# Recognition of a MarR family protein by a helical minibinder

Target, a MarR family protein from Noviherbaspirillum: MQQNYIPDEVKQFILGTIPSVPFLEAMLLIRAKAEHPWDGSRLAKRLYMTERAATDVLNQLHQAGLTKEIEGLPGFHCYAPSKPGVAVIIDQLASTYAQHLVEISNLIHSANMHGPVTSTASAATGKIGK

Starting binder, 94 residues: QSEEDKELNEIVREYRKAIDEAIKEEPEDEEEEKEAEKEVEKALEEFVKKYGKRIERLVKSSKSLRRIVERFILRHQRIGIELFKRLLRRRRRQ

Modelled complex:
Amino acid sequence: MQQNYIPDEVKQFILGTIPSVPFLEAMLLIRAKAEHPWDGSRLAKRLYMTERAATDVLNQLHQAGLTKEIEGLPGFHCYAPSKPGVAVIIDQLASTYAQHLVEISNLIHSANMHGPVTSTASAATGKIGK
Amino acid sequence: QSEEDKELNEIVREYRKAIDEAIKEEPEDEEEEKEAEKEVEKALEEFVKKYGKRIERLVKSSKSLRRIVERFILRHQRIGIELFKRLLRRRRRQ
Repeated sequence: MQQNYIPDEVKQFILGTIPSVPFLEAMLLIRAKAEHPWDGSRLAKRLYMTERAATDVLNQLHQAGLTKEIEGLPGFHCYAPSKPGVAVIIDQLASTYAQHLVEISNLIHSANMHGPVTSTASAATGKIGK
Repeated sequence: QSEEDKELNEIVREYRKAIDEAIKEEPEDEEEEKEAEKEVEKALEEFVKKYGKRIERLVKSSKSLRRIVERFILRHQRIGIELFKRLLRRRRRQ
């Protein structure tokens, strides 16, 4: 039952910021292709999801402060974590996920079966600066 | 359970490697997108030949592993067809 492969700060970031596996996949793709502009159509094709779902995920990423809209390209986003330290945590998450996709997917799924825990979401927001 | 988790983690890493190698640069127009789709399809046909039986076993053993396979692997139509042939076994036994 233990999540020993997931550092505590990564686990807290997942619980407070990552609402779904599609969100995580999109975040890591956009991070890996930081110079590429992403819109709902491109993201949907790359991740094999509907354009509606991809647009929803892009909006979620933007509201979480993980991407920014590209000036002069309406609807296009690029990787831009806004708070100090968040990029480092996402780097750690990317490394952990590369080795432990099943464990992280299960963590995300179990944490969101009944909807996000309100108090956990508030606490995670306060921890992004670490 | 944890051995099956490790096995699927390995398989998904190989899946991602196959995709990443097939898509070296992100396509920027429809023609590049079509070429990328062809390269991905070729890579995934080889992937299914190598890992199809292991995927079949894992999908049958656990709902959580099936969900992961469905989320990441079975969304490709070509892979779905090839895995269907192997998972349902009417054609495999022929």

The site had two main parts. On one side, target Val21, Leu101 and Val102 offered hydrophobic surface beside acidic Glu25 and met the binder's first and third helices. On the other, basic Lys33, Lys45 and Arg46 faced the binder's carboxylates, with Tyr48 nearby.

Nothing was assayed: all structures and effects on binding were a model's predictions. Each design was made from, and compared with, the incumbent, the best design up to that point.

## The loop facing the basic patch

The first design carried Lys24→Leu, at a binder loop residue that only grazed target Lys33. It was predicted to bind worse. Leucine made no lasting contact, and the binder lost the Glu26 salt bridge to target Lys33 and Arg16's packing against target Tyr97, suggesting an indirect effect through the loop.

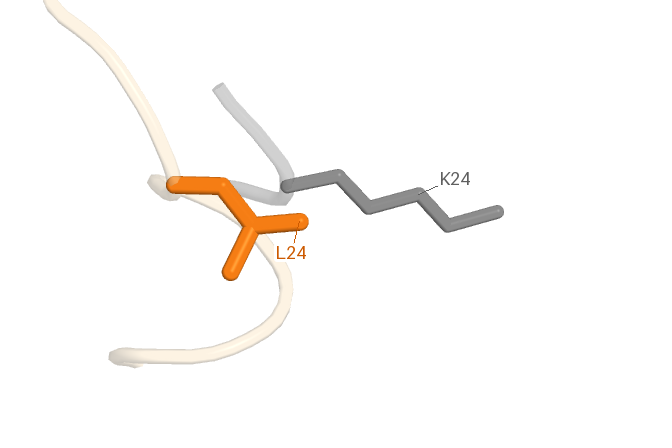
Lys24→Leu, with the old binder overlaid on the new pose, the old side chain gray and the new orange; target residues, blue in the close-ups, are too distant to appear here. These views use one predicted model apiece and draw its polar contacts as dashes; the discussion ignores those that don't recur across predictions.

Glu26→Trp, Glu33→Tyr and Arg71→Trp came together. Glu26 had paired with target Lys33 and Arg46 and rested on His36 and Trp38, Glu33 had paired with target Lys45, and Arg71 had brushed target Pro22. The score was about level. In a shifted pose, Trp26 lay against target Arg46, Tyr33 hydrogen-bonded to the target's Lys45 backbone, and Trp71 covered target Val21, Pro22 and Glu25. Aromatic packing and new salt bridges from binder Glu25 and Glu28 may have offset the lost pairs.

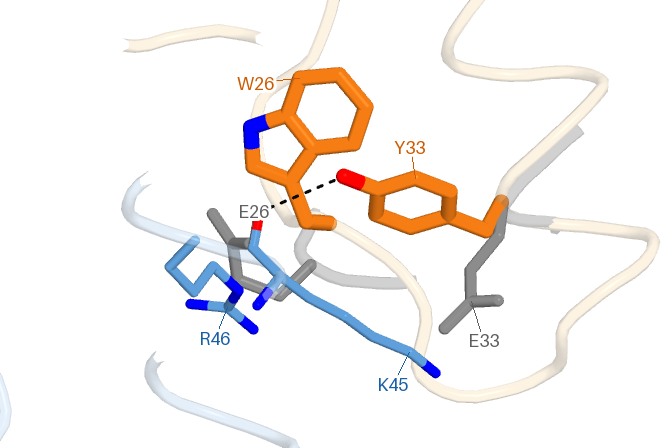
Glu26→Trp and Glu33→Tyr beside target Lys45 and Arg46, with the old binder overlaid on the new pose.

## The first helix and its neighbors

Another design combined Lys6→Thr, Arg16→Gly and Ile68→Leu. Lys6 had no stable partner, Arg16 had formed a salt bridge with target Glu25 and a hydrogen bond with Tyr97, and Ile68 had packed against target Val102 and Ser105. The combination was expected to hurt greatly. Neither Thr6 nor Gly16 engaged the target, and Leu68 made only glancing contact. Lost charge pairing, looser packing and glycine's poor helix propensity could all have contributed.

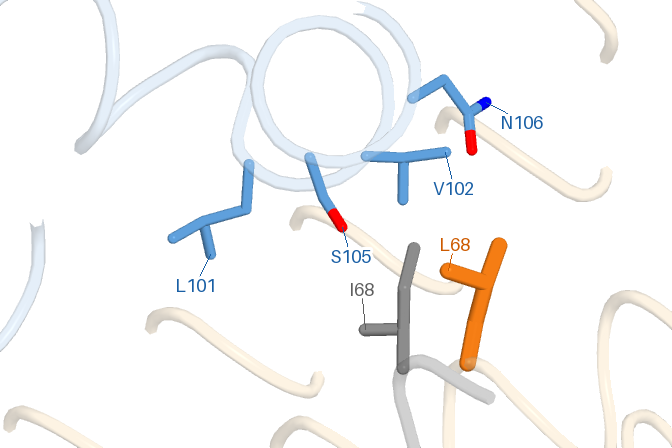
Ile68→Leu near target Leu101, Val102, Ser105 and Asn106.

Asn9→Ile, Arg16→Phe and Phe72→Gly replaced the Glu25 partner and two other contact residues. Asn9 had hydrogen-bonded to the target backbone at Gln99, Leu101 and Val102, and to Glu103; Phe72 had covered target Val21, Glu25 and Leu101. By the model, this design was far less likely to bind, and it could not be placed reliably. Isoleucine cannot reproduce an amide's hydrogen bonds, but no single replacement could be blamed.

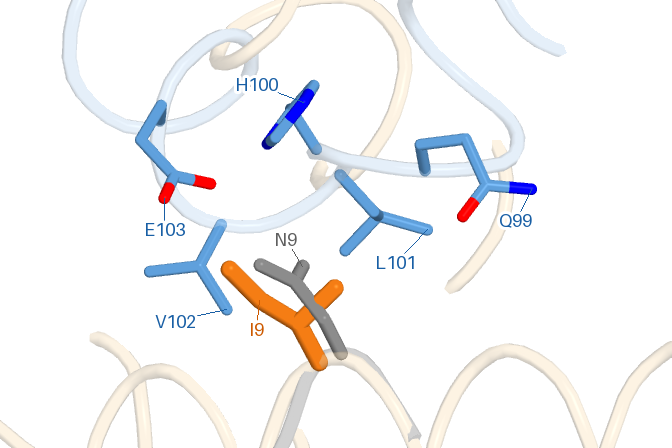
Asn9→Ile beside target Gln99 through Glu103, with the variant overlaid on the earlier pose.

In the design with Arg16→Gln, Glu28→Gln and Arg71→Lys, the latter two original residues had only skimmed the target, Glu28 at His36 and Arg42, Arg71 at Pro22. It was greatly inferior by the score. Gln28 remained peripheral, Lys71 lost contact, and Gln16 merely grazed target Tyr97 and Leu101. The missing salt bridge to target Glu25 was the likeliest cause.

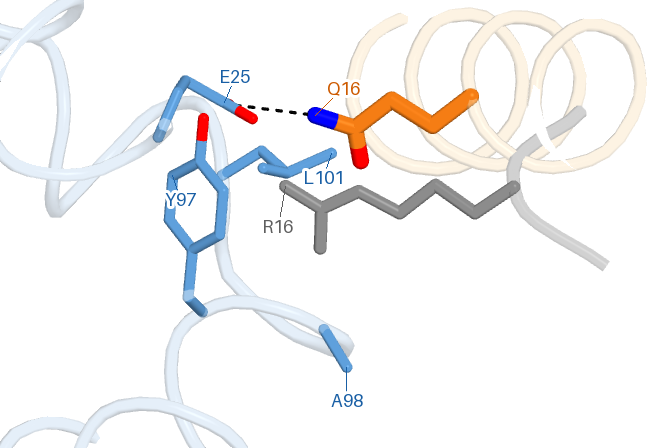
Arg16→Gln near target Glu25, Tyr97, Ala98 and Leu101.

Asp20→Arg, Arg67→His and His76→Phe followed. Asp20 had paired with target Arg46, Arg67 had reached target Asn106 and His109, and His76 had leaned on target Tyr48. Predicted binding was much worse. Arg20 found no partner, His67 kept only the His109 contact, and Phe76 sat loosely. Reversing a charge opposite the basic patch was a plausible, though unisolated, cause.

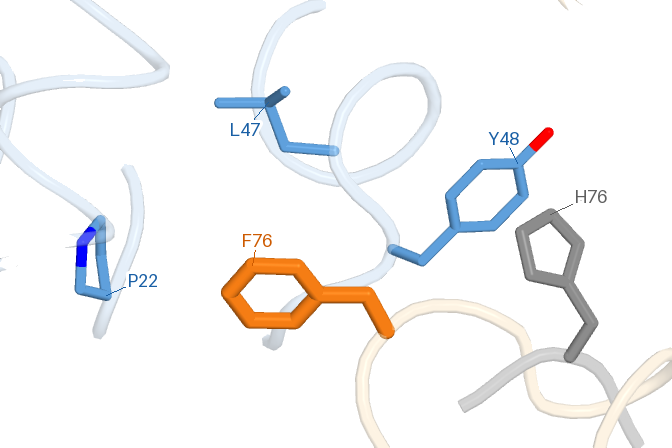
His76→Phe near target Pro22, Leu47 and Tyr48, with the old binder overlaid on the new pose.

Arg16→Ser, made alone, isolated the residue that engaged target Glu25 and Tyr97. This replacement was expected to hurt severely. Serine reached neither, and packing by binder Ile23, Glu33 and Phe72 also diminished. A short, neutral side chain apparently could not hold this part of the interface.

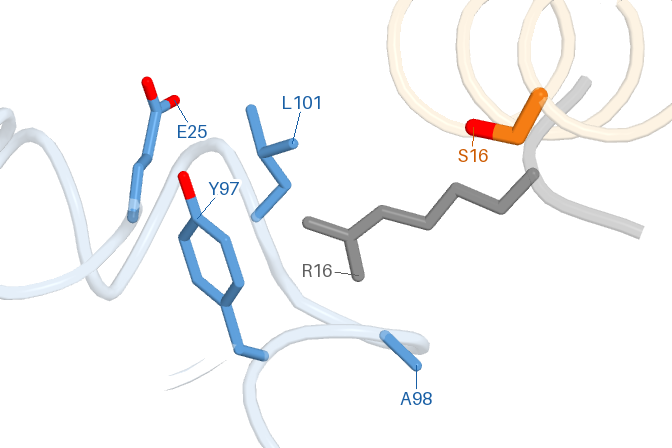
Arg16→Ser with target Glu25, Tyr97, Ala98 and Leu101.

Arg16→Lys exchanged the same residue's guanidinium for an amine. The design was predicted to bind better and became the incumbent. Lys16 kept the salt bridge to target Glu25 and packed against Leu101 in place of Tyr97. The charge thus seemed more important than the tyrosine hydrogen bond, and lysine's slender chain may have suited the neighboring leucine.

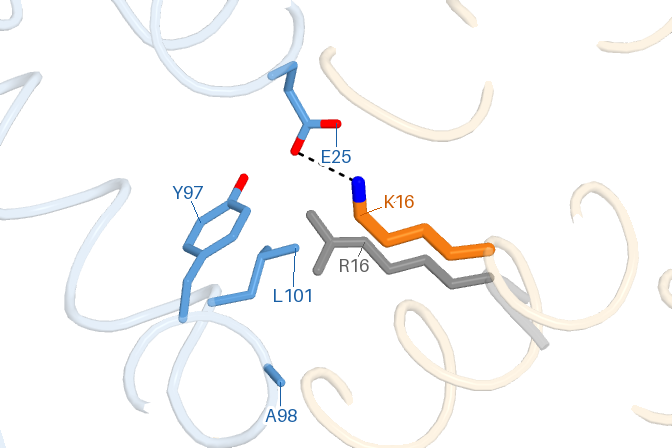
Arg16→Lys with target Glu25, Tyr97, Ala98 and Leu101.

## The hydrophobic surface and the rim

Ile81→Asp altered a fourth-helix residue with no persistent target contact. Predicted binding was essentially unchanged, so the Lys16 incumbent stayed. Aspartate also stood clear of the target, which probably explained the tolerance.

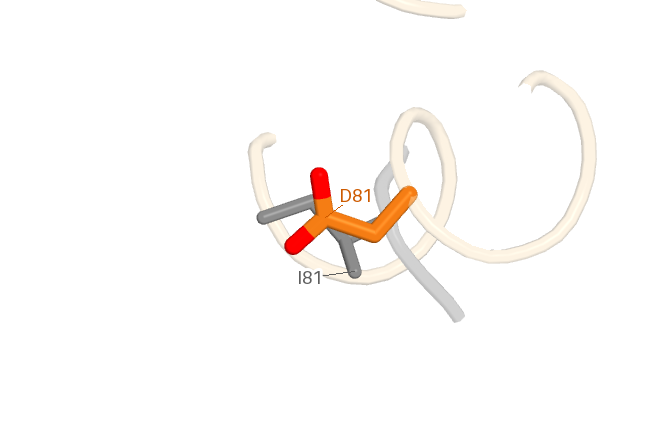
Ile81→Asp, with no target residue close enough to be drawn.

Phe72→Gln removed the ring lying on target Val21, Glu25 and Leu101. The design was about as likely to bind, by the model, and was not retained. Glutamine still packed against target Leu101 and added a hydrogen bond to Tyr97, perhaps compensating for the smaller hydrophobic surface.

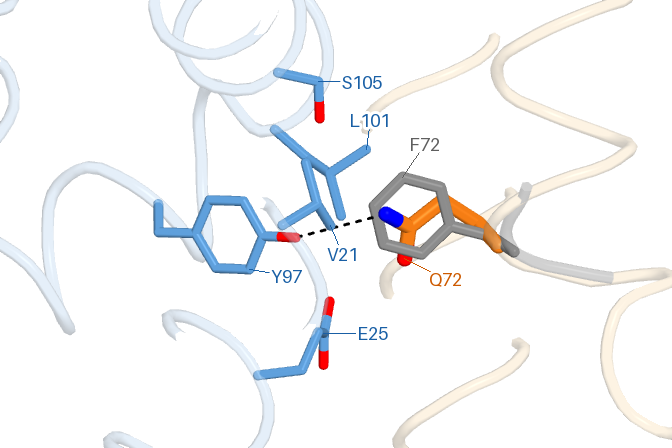
Phe72→Gln among target Val21, Glu25, Tyr97, Leu101 and Ser105.

Leu8→His, Glu26→Ala and Glu33→Phe spanned both parts of the site: Leu8 had touched target Val102, and the glutamates had paired with the basic patch. The design was far inferior by the score and yielded no trustworthy pose. Since both glutamates had been replaced before at no net cost, charge loss alone seemed an incomplete explanation; alanine's small size or a polar residue beside target Val102 may have mattered.

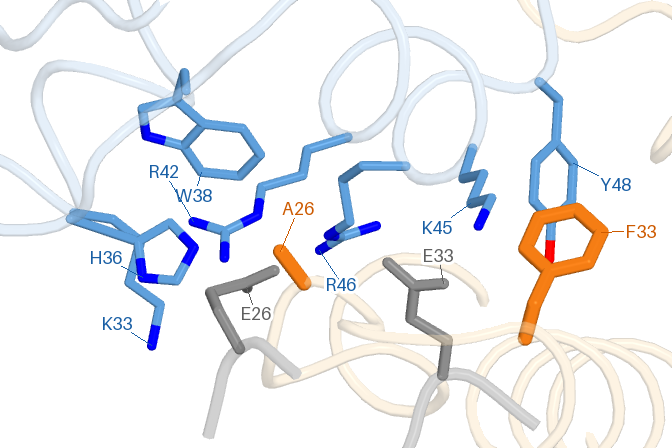
Glu26→Ala and Glu33→Phe with target Lys33, His36, Trp38, Arg42, Lys45, Arg46 and Tyr48.

Lys16→Phe, Arg67→Lys and His76→Arg changed, respectively, the partner of target Glu25, a residue by then without steady contact, and one resting on target Tyr48. Together they were expected to hurt badly. Phe16 formed no salt bridge, Lys67 stayed unengaged, and Arg76 kept the Tyr48 contact but approached target Arg46. Both the lost attraction and the new repulsion probably counted.

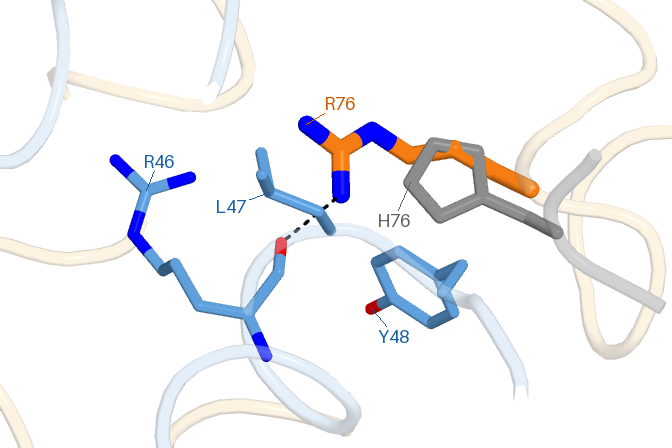
His76→Arg beside target Arg46, Leu47 and Tyr48.

Ser2→Lys changed a free residue near the binder's amino terminus. The score scarcely moved, and the incumbent stood. Lysine likewise found no partner, so its charge presumably went unused.

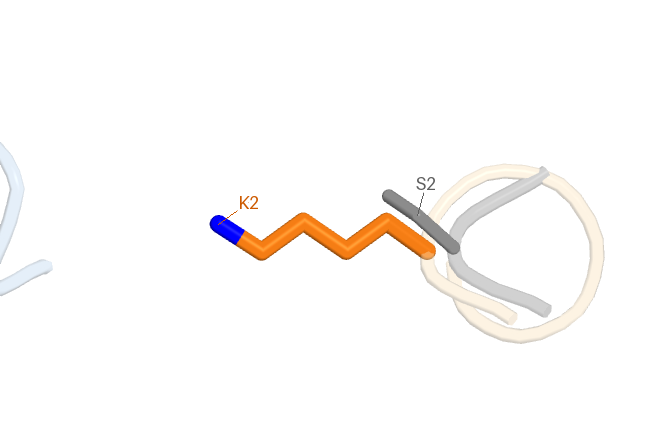
Ser2→Lys, with no target residue near enough to appear.

Val12→Ile, Arg13→Ser and Glu26→Thr were made together. Val12 had packed on target Leu101, Arg13 had hydrogen-bonded to the target's Ala98 backbone, and Glu26 had bridged target Lys33 and Arg46. The model made this design much less likely to bind. Ile12 kept its contact, but Ser13 had none and Thr26 touched only target Arg42. The shortened polar side chains were the more probable culprits.

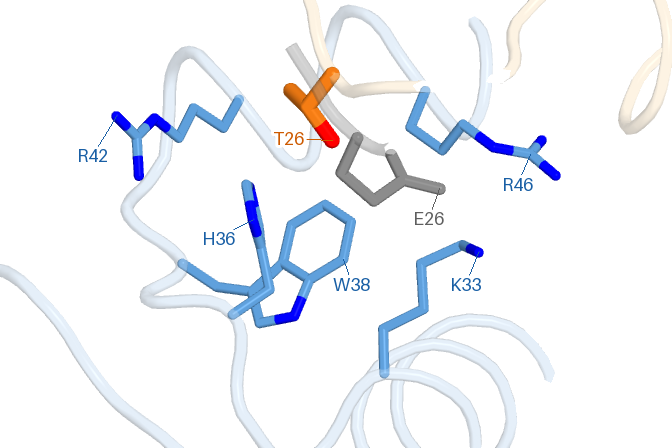
Glu26→Thr near target Lys33, His36, Trp38, Arg42 and Arg46.

Ile68→Phe enlarged a third-helix residue resting on target Val102. It was predicted to bind far worse. The ring touched more of the target, spanning Leu101, Val102 and Ser105, yet binder Asn9 lost its backbone bond to target Gln99, and binder Asp5 and Phe72 lost packing. The added bulk seemed to displace its neighbors.

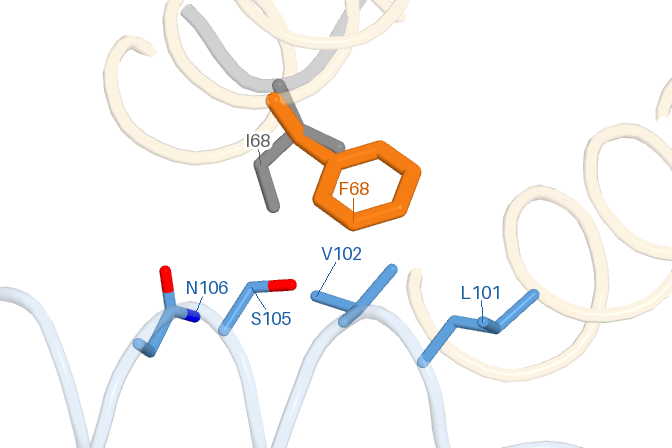
Ile68→Phe against target Leu101, Val102, Ser105 and Asn106.

Asp5→Leu removed a carboxylate that lay on target Val102, close to the like charge of Glu103. It was expected neither to help nor to hurt and was set aside. Leucine packed on both residues, and binder Arg71 gained hydrogen bonds to target Ser105 and Asn106. Contacts lost by binder Asn9 and Phe72 may have canceled those gains.

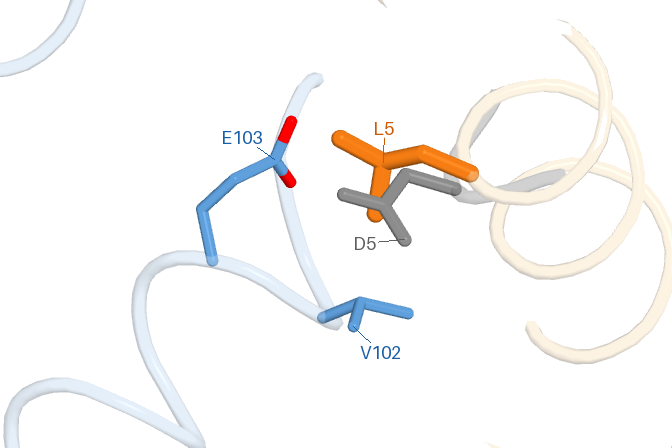
Asp5→Leu beside target Val102 and Glu103.

Glu37→Asp, Gln77→Pro and Arg93→Ser all replaced residues without steady target contacts. This design was superior by the score and became the incumbent. Asp37 and Ser93 stayed clear, while Pro77 brushed target Tyr48. Binder Arg75 gained a hydrogen bond to the Tyr48 backbone, and Phe72 reached target Ser105. Proline may have stiffened the loop usefully, but its contribution was not isolated.

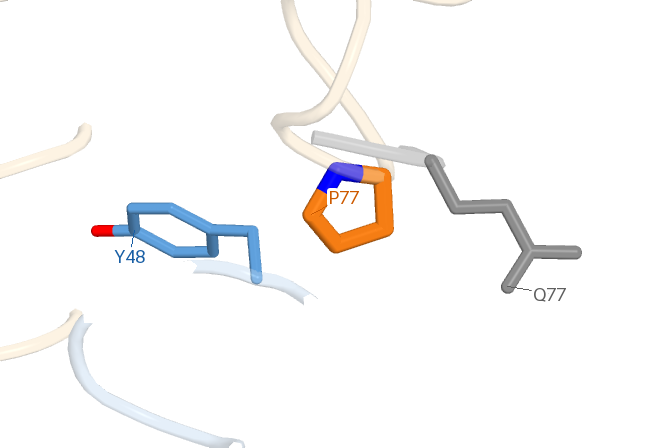
Gln77→Pro near target Tyr48.

## The assembled interface

The best design carried Arg16→Lys, Glu37→Asp, Gln77→Pro and Arg93→Ser. It was predicted to bind better than the starting binder, with a confidently modelled interface.

Final binder: QSEEDKELNEIVREYKKAIDEAIKEEPEDEEEEKEADKEVEKALEEFVKKYGKRIERLVKSSKSLRRIVERFILRHPRIGIELFKRLLRRRRSQ

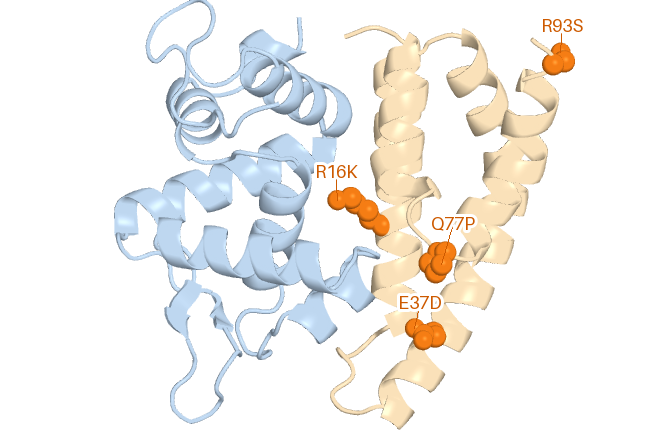
The final complex, with the target pale blue, the binder pale orange and the side chains that differ from the start shown as orange spheres.

The predictions most clearly favored a long, positive side chain at binder position 16, opposite target Glu25, with lysine preferred to arginine. Around target Leu101 and Val102, the favored design used aliphatic Leu8, Val12 and Ile68, with Asn9 bonding to the target backbone. Position 72 accepted phenylalanine or glutamine. Binder Asp20, Glu26 and Glu33 complemented the basic patch, although aromatics at 26 and 33 were tolerated alongside Trp71 in a shifted pose. Binder Arg75 and His76 engaged target Tyr48.

The predictions argued against a neutral residue at 16, phenylalanine at 68 and leucine at 24. Less certainly, because the evidence came from combined replacements, they disfavored small residues at 26 and added positive charge near target Arg46.